The target was a bacterial protein, the fructose-specific EIIABC component of the phosphotransferase system (PTS), and the sequence used here may cover just one of its domains. The binding site spanned helices, strands and loops, mixing hydrophobic side chains with arginines and histidines.

Target sequence: MRIIDLLDERAIDLELKSMTKADVIRELAGLLEKAEKLNSIEDFLEAVFKREKHSTTGIGYSIAIPHGKSRGVKHPAIAFGRSLEGIDFDSLDGKKAKLFFMIGVPEESHNEHLKVLSRLSRMLIHDDVRTELMKADSKKQVMEVIRKRDS

The starting design was a helical minibinder of 76 residues: MTVEEIKRKFEAIGARNPDFDASDEDKRELQRLADEHFDDLEDPEDVFELMVMYSDLYGGGAREIVRRLMRKYEEQ

Predicted starting complex, target first:
Amino acid sequence: MRIIDLLDERAIDLELKSMTKADVIRELAGLLEKAEKLNSIEDFLEAVFKREKHSTTGIGYSIAIPHGKSRGVKHPAIAFGRSLEGIDFDSLDGKKAKLFFMIGVPEESHNEHLKVLSRLSRMLIHDDVRTELMKADSKKQVMEVIRKRDS
Amino acid sequence: MTVEEIKRKFEAIGARNPDFDASDEDKRELQRLADEHFDDLEDPEDVFELMVMYSDLYGGGAREIVRRLMRKYEEQ
């Protein structure tokens, strides 16, 4: 399961408008809805907020990976969002998050989100990958970076 | 134990704790795996991957361990 196979170009936003953690989660879920990956954005958001309340998904290095398992998700999918100024996401390293990968998986999934987290982590630890994502000028450039660097 | 064996153990814990609230027994297992193996990891990809999985599975109690591992490998 490659990251590129889960990421629809319609679910990419290079300039998130949100200023708060809760609002960016809603904005990212809206991208999945726009890409037609959700049966119910309300059910999906409930799952994402429940997961996030348990512990932050701001994992450091300006990365956040909000995610949820929900009947409101049709198929495993990822939304990508970028905040150029950064958002306080209560990240583990105490810094703002700028690169967001929201993961949605259907209720019947067992460990598909962990597999996605695993692949994202191996790619995103590399500073040049994060820099290329911050500098990308188009949704297609985002897709190209991910396709080349997803191991 | 290999990184792949640790990952499989993490995946099994995830499968039996679908609400992100691992049982006390599974939290103890996560802690043992971290204590026994995380300081010996050398590949930054392995370190970050396992750290992220651990944080996802352990929840709110993971912050100090995760920060320690991030500092250790950033200083190399």

All the structures and outcomes here were predicted computationally, and none was tested in the lab.

At the start, the binder's helix 3 made most of the interface. Its F48 and V52 lay against target I59 and S121, while its E45, D46 and E49 formed salt bridges with target R122, and its D56 paired with target R51. Helix 1, the loop after it and helix 4 added further contacts. Each mutant was built from the best design so far, called the reference, and compared with it.

The first mutant carried G14→T in helix 1, and predicted affinity fell. The glycine had only grazed target N111, whereas threonine rested on target L114. Some contacts appeared elsewhere, but binder A15 lost its backbone hydrogen bond to target N111, and binder F20 and F48 lost touch with target H67 and I63, respectively. A branched side chain here may have nudged the binder out of position. The swap was dropped.

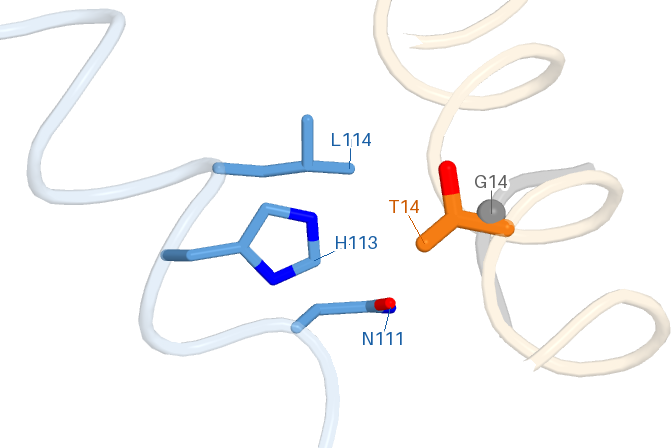
G14→T beside target N111, H113 and L114, with the old side chain in gray, the new one in orange and target residues in blue. Here and below, any dashes link polar atoms that lie close in one sampled model; the text follows the consensus of the predictions, so the two can differ.

With S55→N in helix 3, computed binding went up. The binder's serine had scarcely reached the target's own S55 and L92. Asparagine packed against L92 and made hydrogen bonds involving backbone atoms with target S55 and T56. Its longer side chain probably spanned a gap that serine could not, and an amide suits exposed backbone because it can both donate and accept hydrogen bonds. This mutant became the reference.

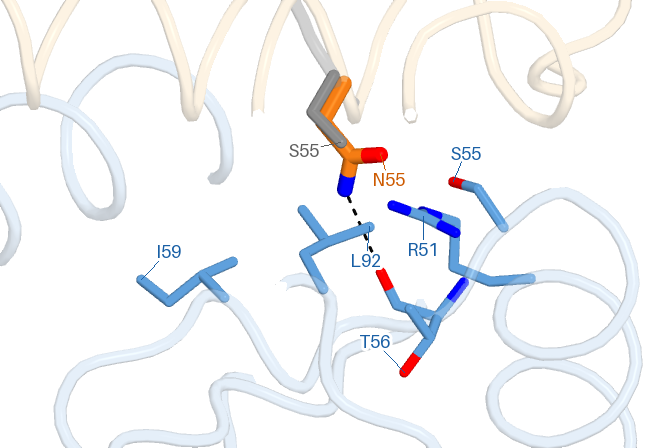
The binder's S55→N swap, with target S55, T56 and L92.

D56→E, at the neighbouring position, left predicted affinity about the same. Glutamate kept the salt bridge to target R51 and the hydrogen bond to H67. It added packing on target H67 and L114 but gave up the hydrogen bond to H113, and binder K7 came close to the similarly charged target R122. Gains and losses may have cancelled, and the reference kept its aspartate.

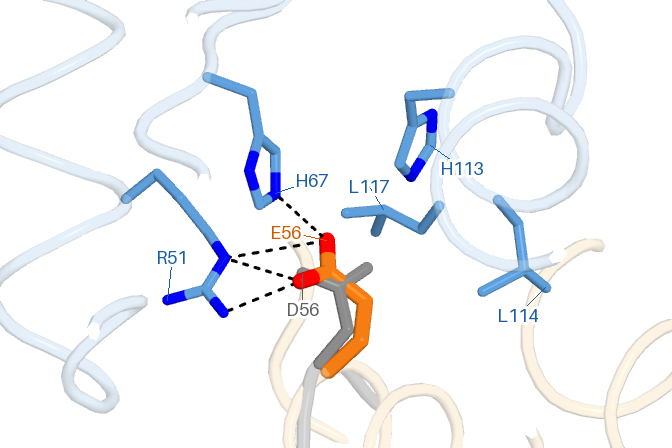
D56→E among target R51, H67, H113, L114 and L117.

Back in helix 1, E11→L was expected neither to help nor to hurt. The hydrogen bond to target N111 came from the backbone, so it survived the change of side chain. Leucine added hydrophobic contact with target L114, and the binder's loop reached target K69. These extra contacts brought no clear benefit, and the swap was left out.

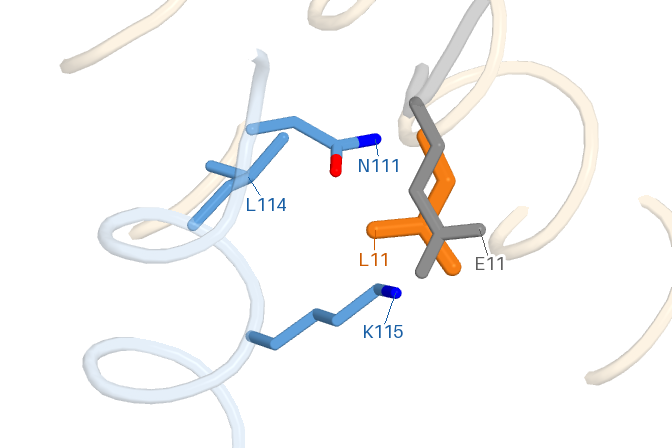
E11→L near target N111, L114 and K115.

The next mutant combined V52→I with D56→A, and the modelled interface deteriorated sharply. Isoleucine touched the same target residues as valine: I59, L117 and S121. Alanine, however, could not replace the aspartate's salt bridge to target R51 or its hydrogen bonds to H67 and H113. Losing that polar network was the likelier cause, although crowding by isoleucine could not be excluded. Neither swap was kept.

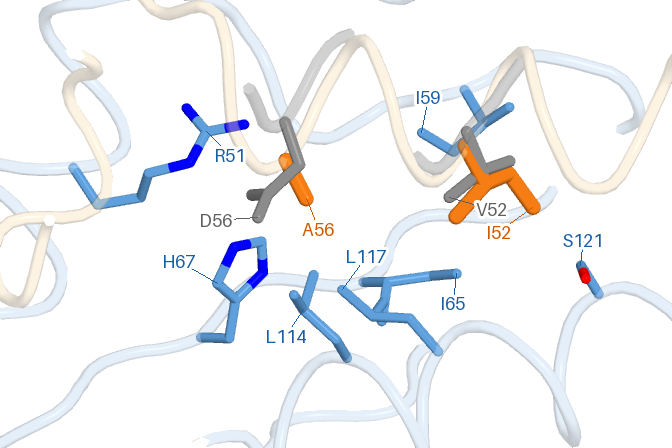
V52→I and D56→A, with target R51, I59, H67, L117 and S121.

Pairing K7→N with F48→N sent computed binding down. Binder K7 had only brushed target S118, and its replacement made no lasting contact. F48 had spread its ring across target I59, Y61, I63, S121 and I125, while asparagine managed only packing on I125 and a hydrogen bond to the S121 backbone. A small polar group was probably a poor match for this greasy patch, though the swaps were not tested separately. The reference stood.

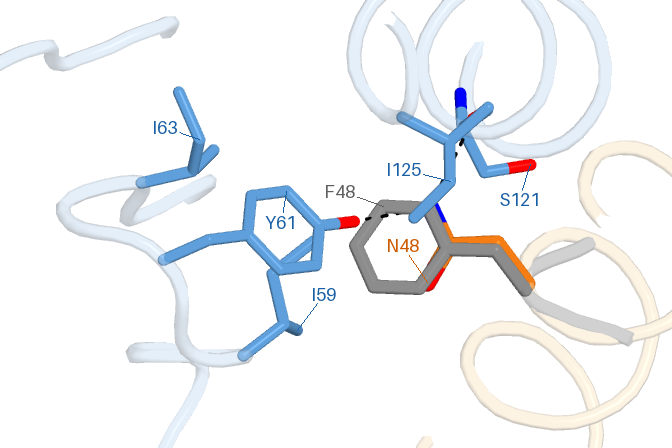
F48→N against target I59, Y61, I63, S121 and I125.

F20→Y in the loop and E45→H in helix 3 were together expected to hurt. Tyrosine stayed on target R51 and H54 but lost the phenylalanine's packing on H67 and H113, along with a backbone hydrogen bond to H54. The new histidine still hydrogen-bonded to target H126, but the salt bridge to R122 was gone. Either loss could have outweighed the new backbone bonds that other binder residues made to target H54. Both swaps were discarded.

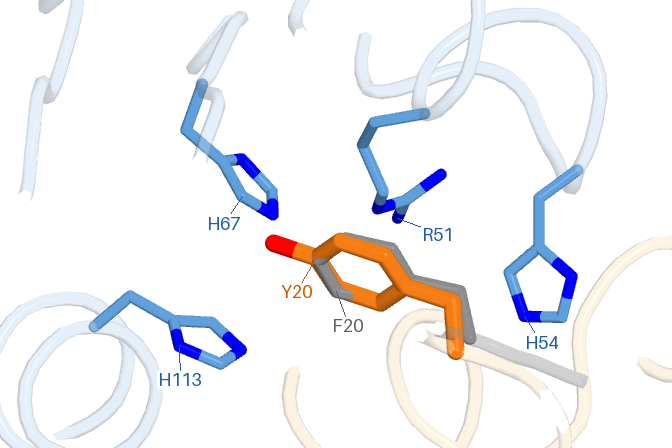
F20→Y beside target R51, H54, H67 and H113.

After E4→S and G14→A, both in helix 1, computed binding held steady. Position 4 had no stable contact with the target before or after, and alanine at 14 only skimmed target N111 and L114. A methyl group seemed to be tolerated where the bulkier threonine had not been. The reference did not change.

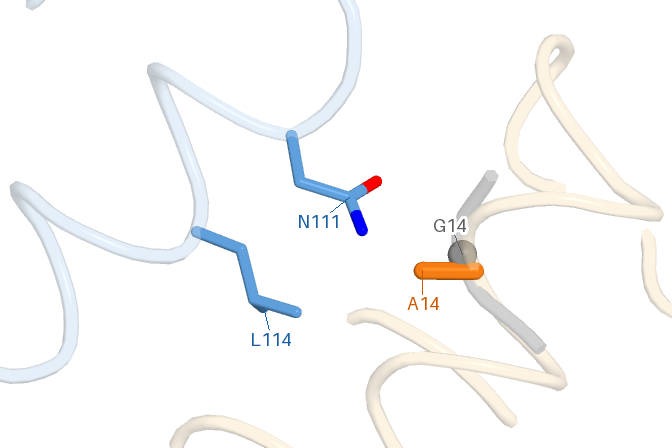
G14→A next to target N111 and L114.

D56→E then returned alongside Y73→L in helix 4, and predicted affinity rose. The tyrosine had hardly met target Y61 and I125, but leucine packed against both, extending the binder's cover of the hydrophobic patch. Glutamate bridged to target R51 and this time hydrogen-bonded to both H67 and H113. Since D56→E alone had made little difference to the same reference, the gain probably depended on the leucine, by itself or in concert with the glutamate. Both swaps were carried forward.

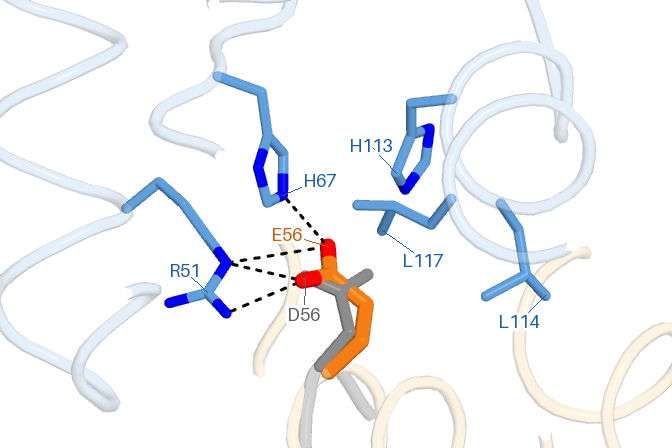
D56→E in the double mutant, with target R51, H67, H113, L114 and L117.

A15→E in helix 1 left the modelled interface about as good as before. Glutamate packed against target N111, which alanine had only just reached, but formed no salt bridge or hydrogen bond. With no partner for its charge, it apparently had little to offer, and it was not adopted.

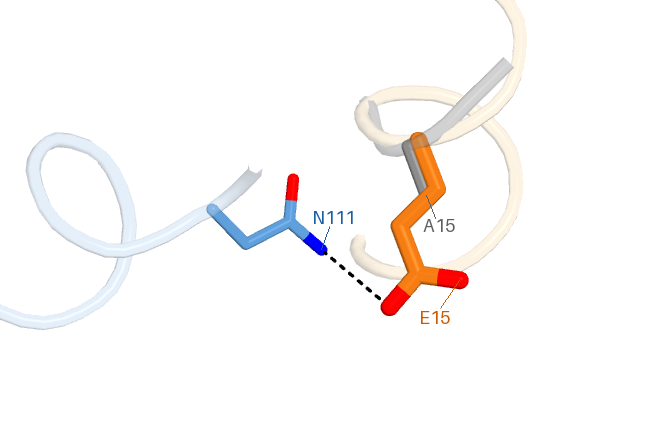
A15→E beside target N111.

Predicted affinity was essentially unchanged by M70→W in helix 4. Tryptophan kept the methionine's contacts with target Y61 and D93 and added G60. Elsewhere, contacts were traded: the binder's loop gained packing on target K69 and L114 while losing some on R51 and H54. The larger ring seemed to rearrange the interface without net benefit, so methionine stayed.

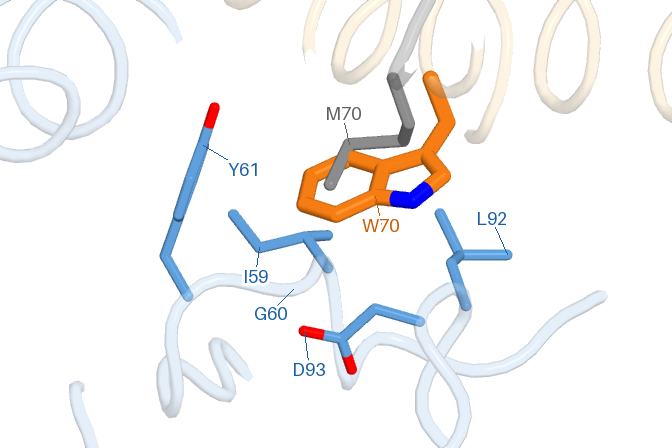
M70→W with target G60, Y61 and D93.

Another mutant joined G14→A to R63→I, and computed binding stayed level. Alanine again made only glancing contact. In helix 4, isoleucine gave up the arginine's salt bridge to target D90 and most of its contact with L92. That bridge may have been worth little, or new contacts, such as binder F10 on target L114, may have made up for it. Neither swap entered the reference.

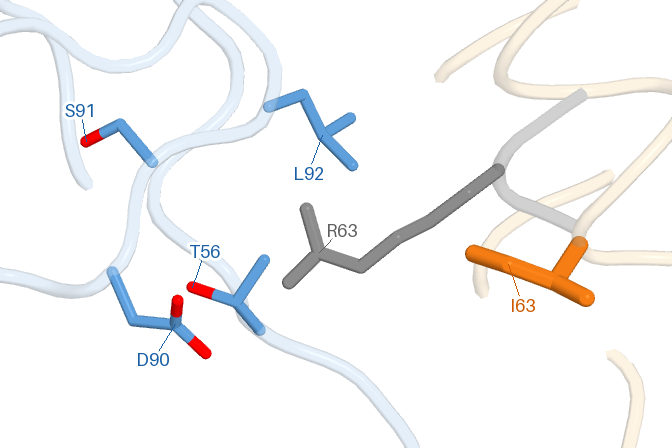
R63→I near target T56, D90, S91 and L92.

When M53→L and N55→H were made together in helix 3, the modelled interface improved. Leucine sat on target L114, as methionine had. Histidine kept the hydrogen bond to the target's T56 backbone, lost the one to target S55 and packed on L92. Binder L57 also settled onto target L114, and binder K7 moved away from target R122. Better packing and less charge repulsion may both have contributed, but neither swap could be credited alone. The pair became part of the reference.

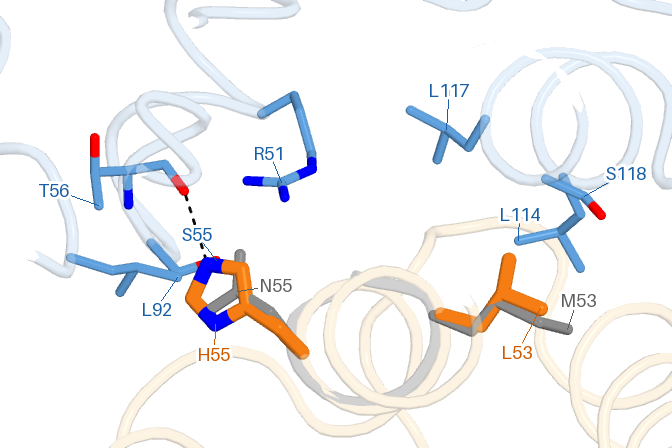
M53→L and N55→H, with target S55, T56, L92 and L114.

With F20→Y and L73→E, predicted affinity fell. Tyrosine packed on target R51 and H54, just as phenylalanine did in this reference. Glutamate lost the leucine's contact with target I125 and only grazed Y61, suggesting that a charge was unwelcome beside this hydrophobic surface. Still, F20→Y had featured in an earlier setback and may have shared the blame. The mutant was set aside.

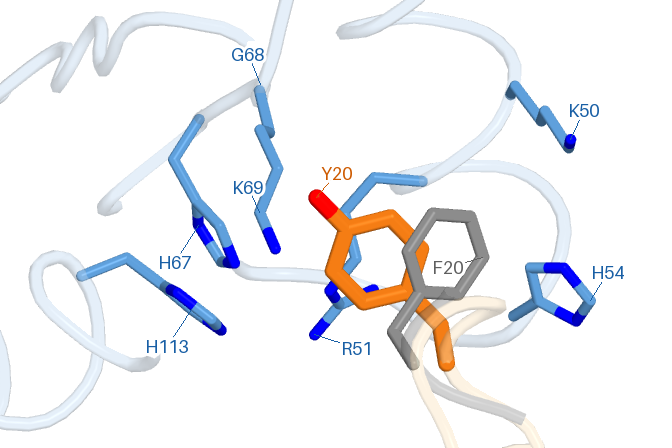
F20→Y among target R51, H54, H67, K69 and H113.

The single swap E49→W in helix 3 drove computed binding down steeply. Glutamate had hydrogen-bonded to target S118 and formed a salt bridge with R122. Tryptophan lay across target L117, S118, S121 and R122 but made neither polar interaction, and binder V52 lost its packing on target L117 and S121. The bulky ring probably disturbed its neighbour's fit as well as removing a well-placed charge. Glutamate was retained.

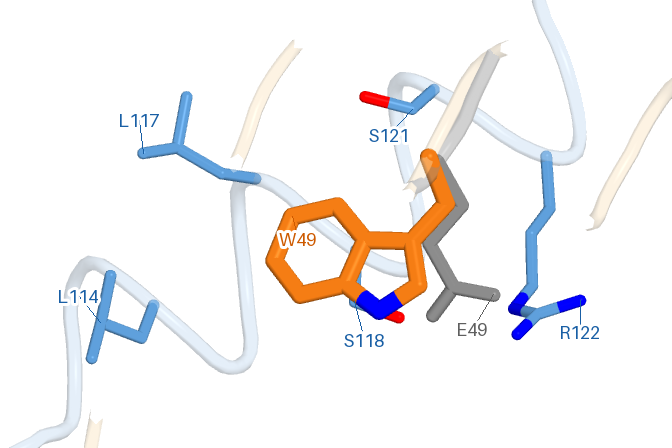
E49→W against target L117, S118, S121 and R122.

The combination of D46→W and H55→Y was expected to hurt. Aspartate had formed a salt bridge with target R122, whereas tryptophan found no stable partner. Tyrosine preserved the hydrogen bond to the target's T56 backbone and the packing on L92. Elsewhere, binder E45, F48 and V52 each lost some packing. The missing charge was a plausible cause, but the larger ring at 55 might also have shifted the helix. Neither swap was taken up.

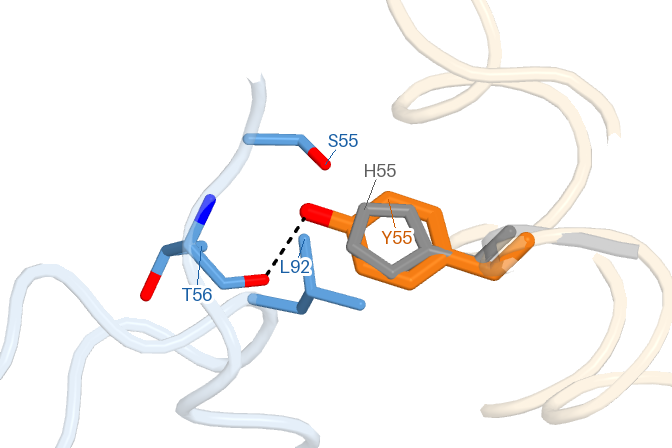
The binder's H55→Y swap, with target S55, T56 and L92.

The best design overall carried M53→L, S55→H (by way of asparagine), D56→E and Y73→L. Its predicted affinity was far above that of the starting design, and its interface was modelled with confidence.

Final sequence: MTVEEIKRKFEAIGARNPDFDASDEDKRELQRLADEHFDDLEDPEDVFELMVLYHELYGGGAREIVRRLMRKLEEQ

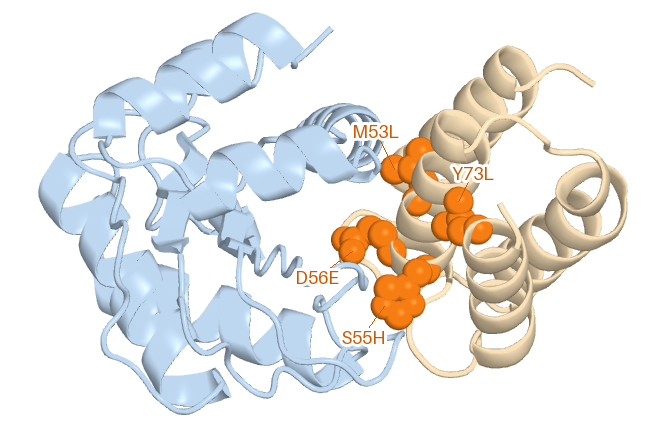
The final complex, with the target in pale blue, the binder in pale orange and the side chains that differ from the start as orange spheres.

Taken together, the predictions favored a binder whose helix 3 offered a hydrophobic centre flanked by acids. Binder F48 and V52, joined by L73 from helix 4, covered the target surface formed by I59, Y61, I63, L117 and I125, while binder L53 and L57 met target L114. At one end, binder E45, D46 and E49 surrounded target R122. At the other, an acid at binder position 56, either aspartate or glutamate, engaged target R51 and H67. Binder position 55 did well with asparagine or histidine, both able to hydrogen-bond to the target's T56 backbone, and the loop's F20 rested on target R51 and H54.

The predictions argued against removing those acids: the steepest falls came in mutants that lost the charge at binder position 49 or 56. Mutants with a polar replacement at 48, a charge at 73 or tyrosine at 20 also fared worse, though each carried a second swap, and position 14 seemed best kept small. Extra bulk at 11, 15 or 70 added contacts without clear gain. What the models favored against this target was matched chemistry, with acids facing its arginines, hydrogen-bonding groups at its exposed backbone and well-fitting nonpolar side chains on its hydrophobic patch.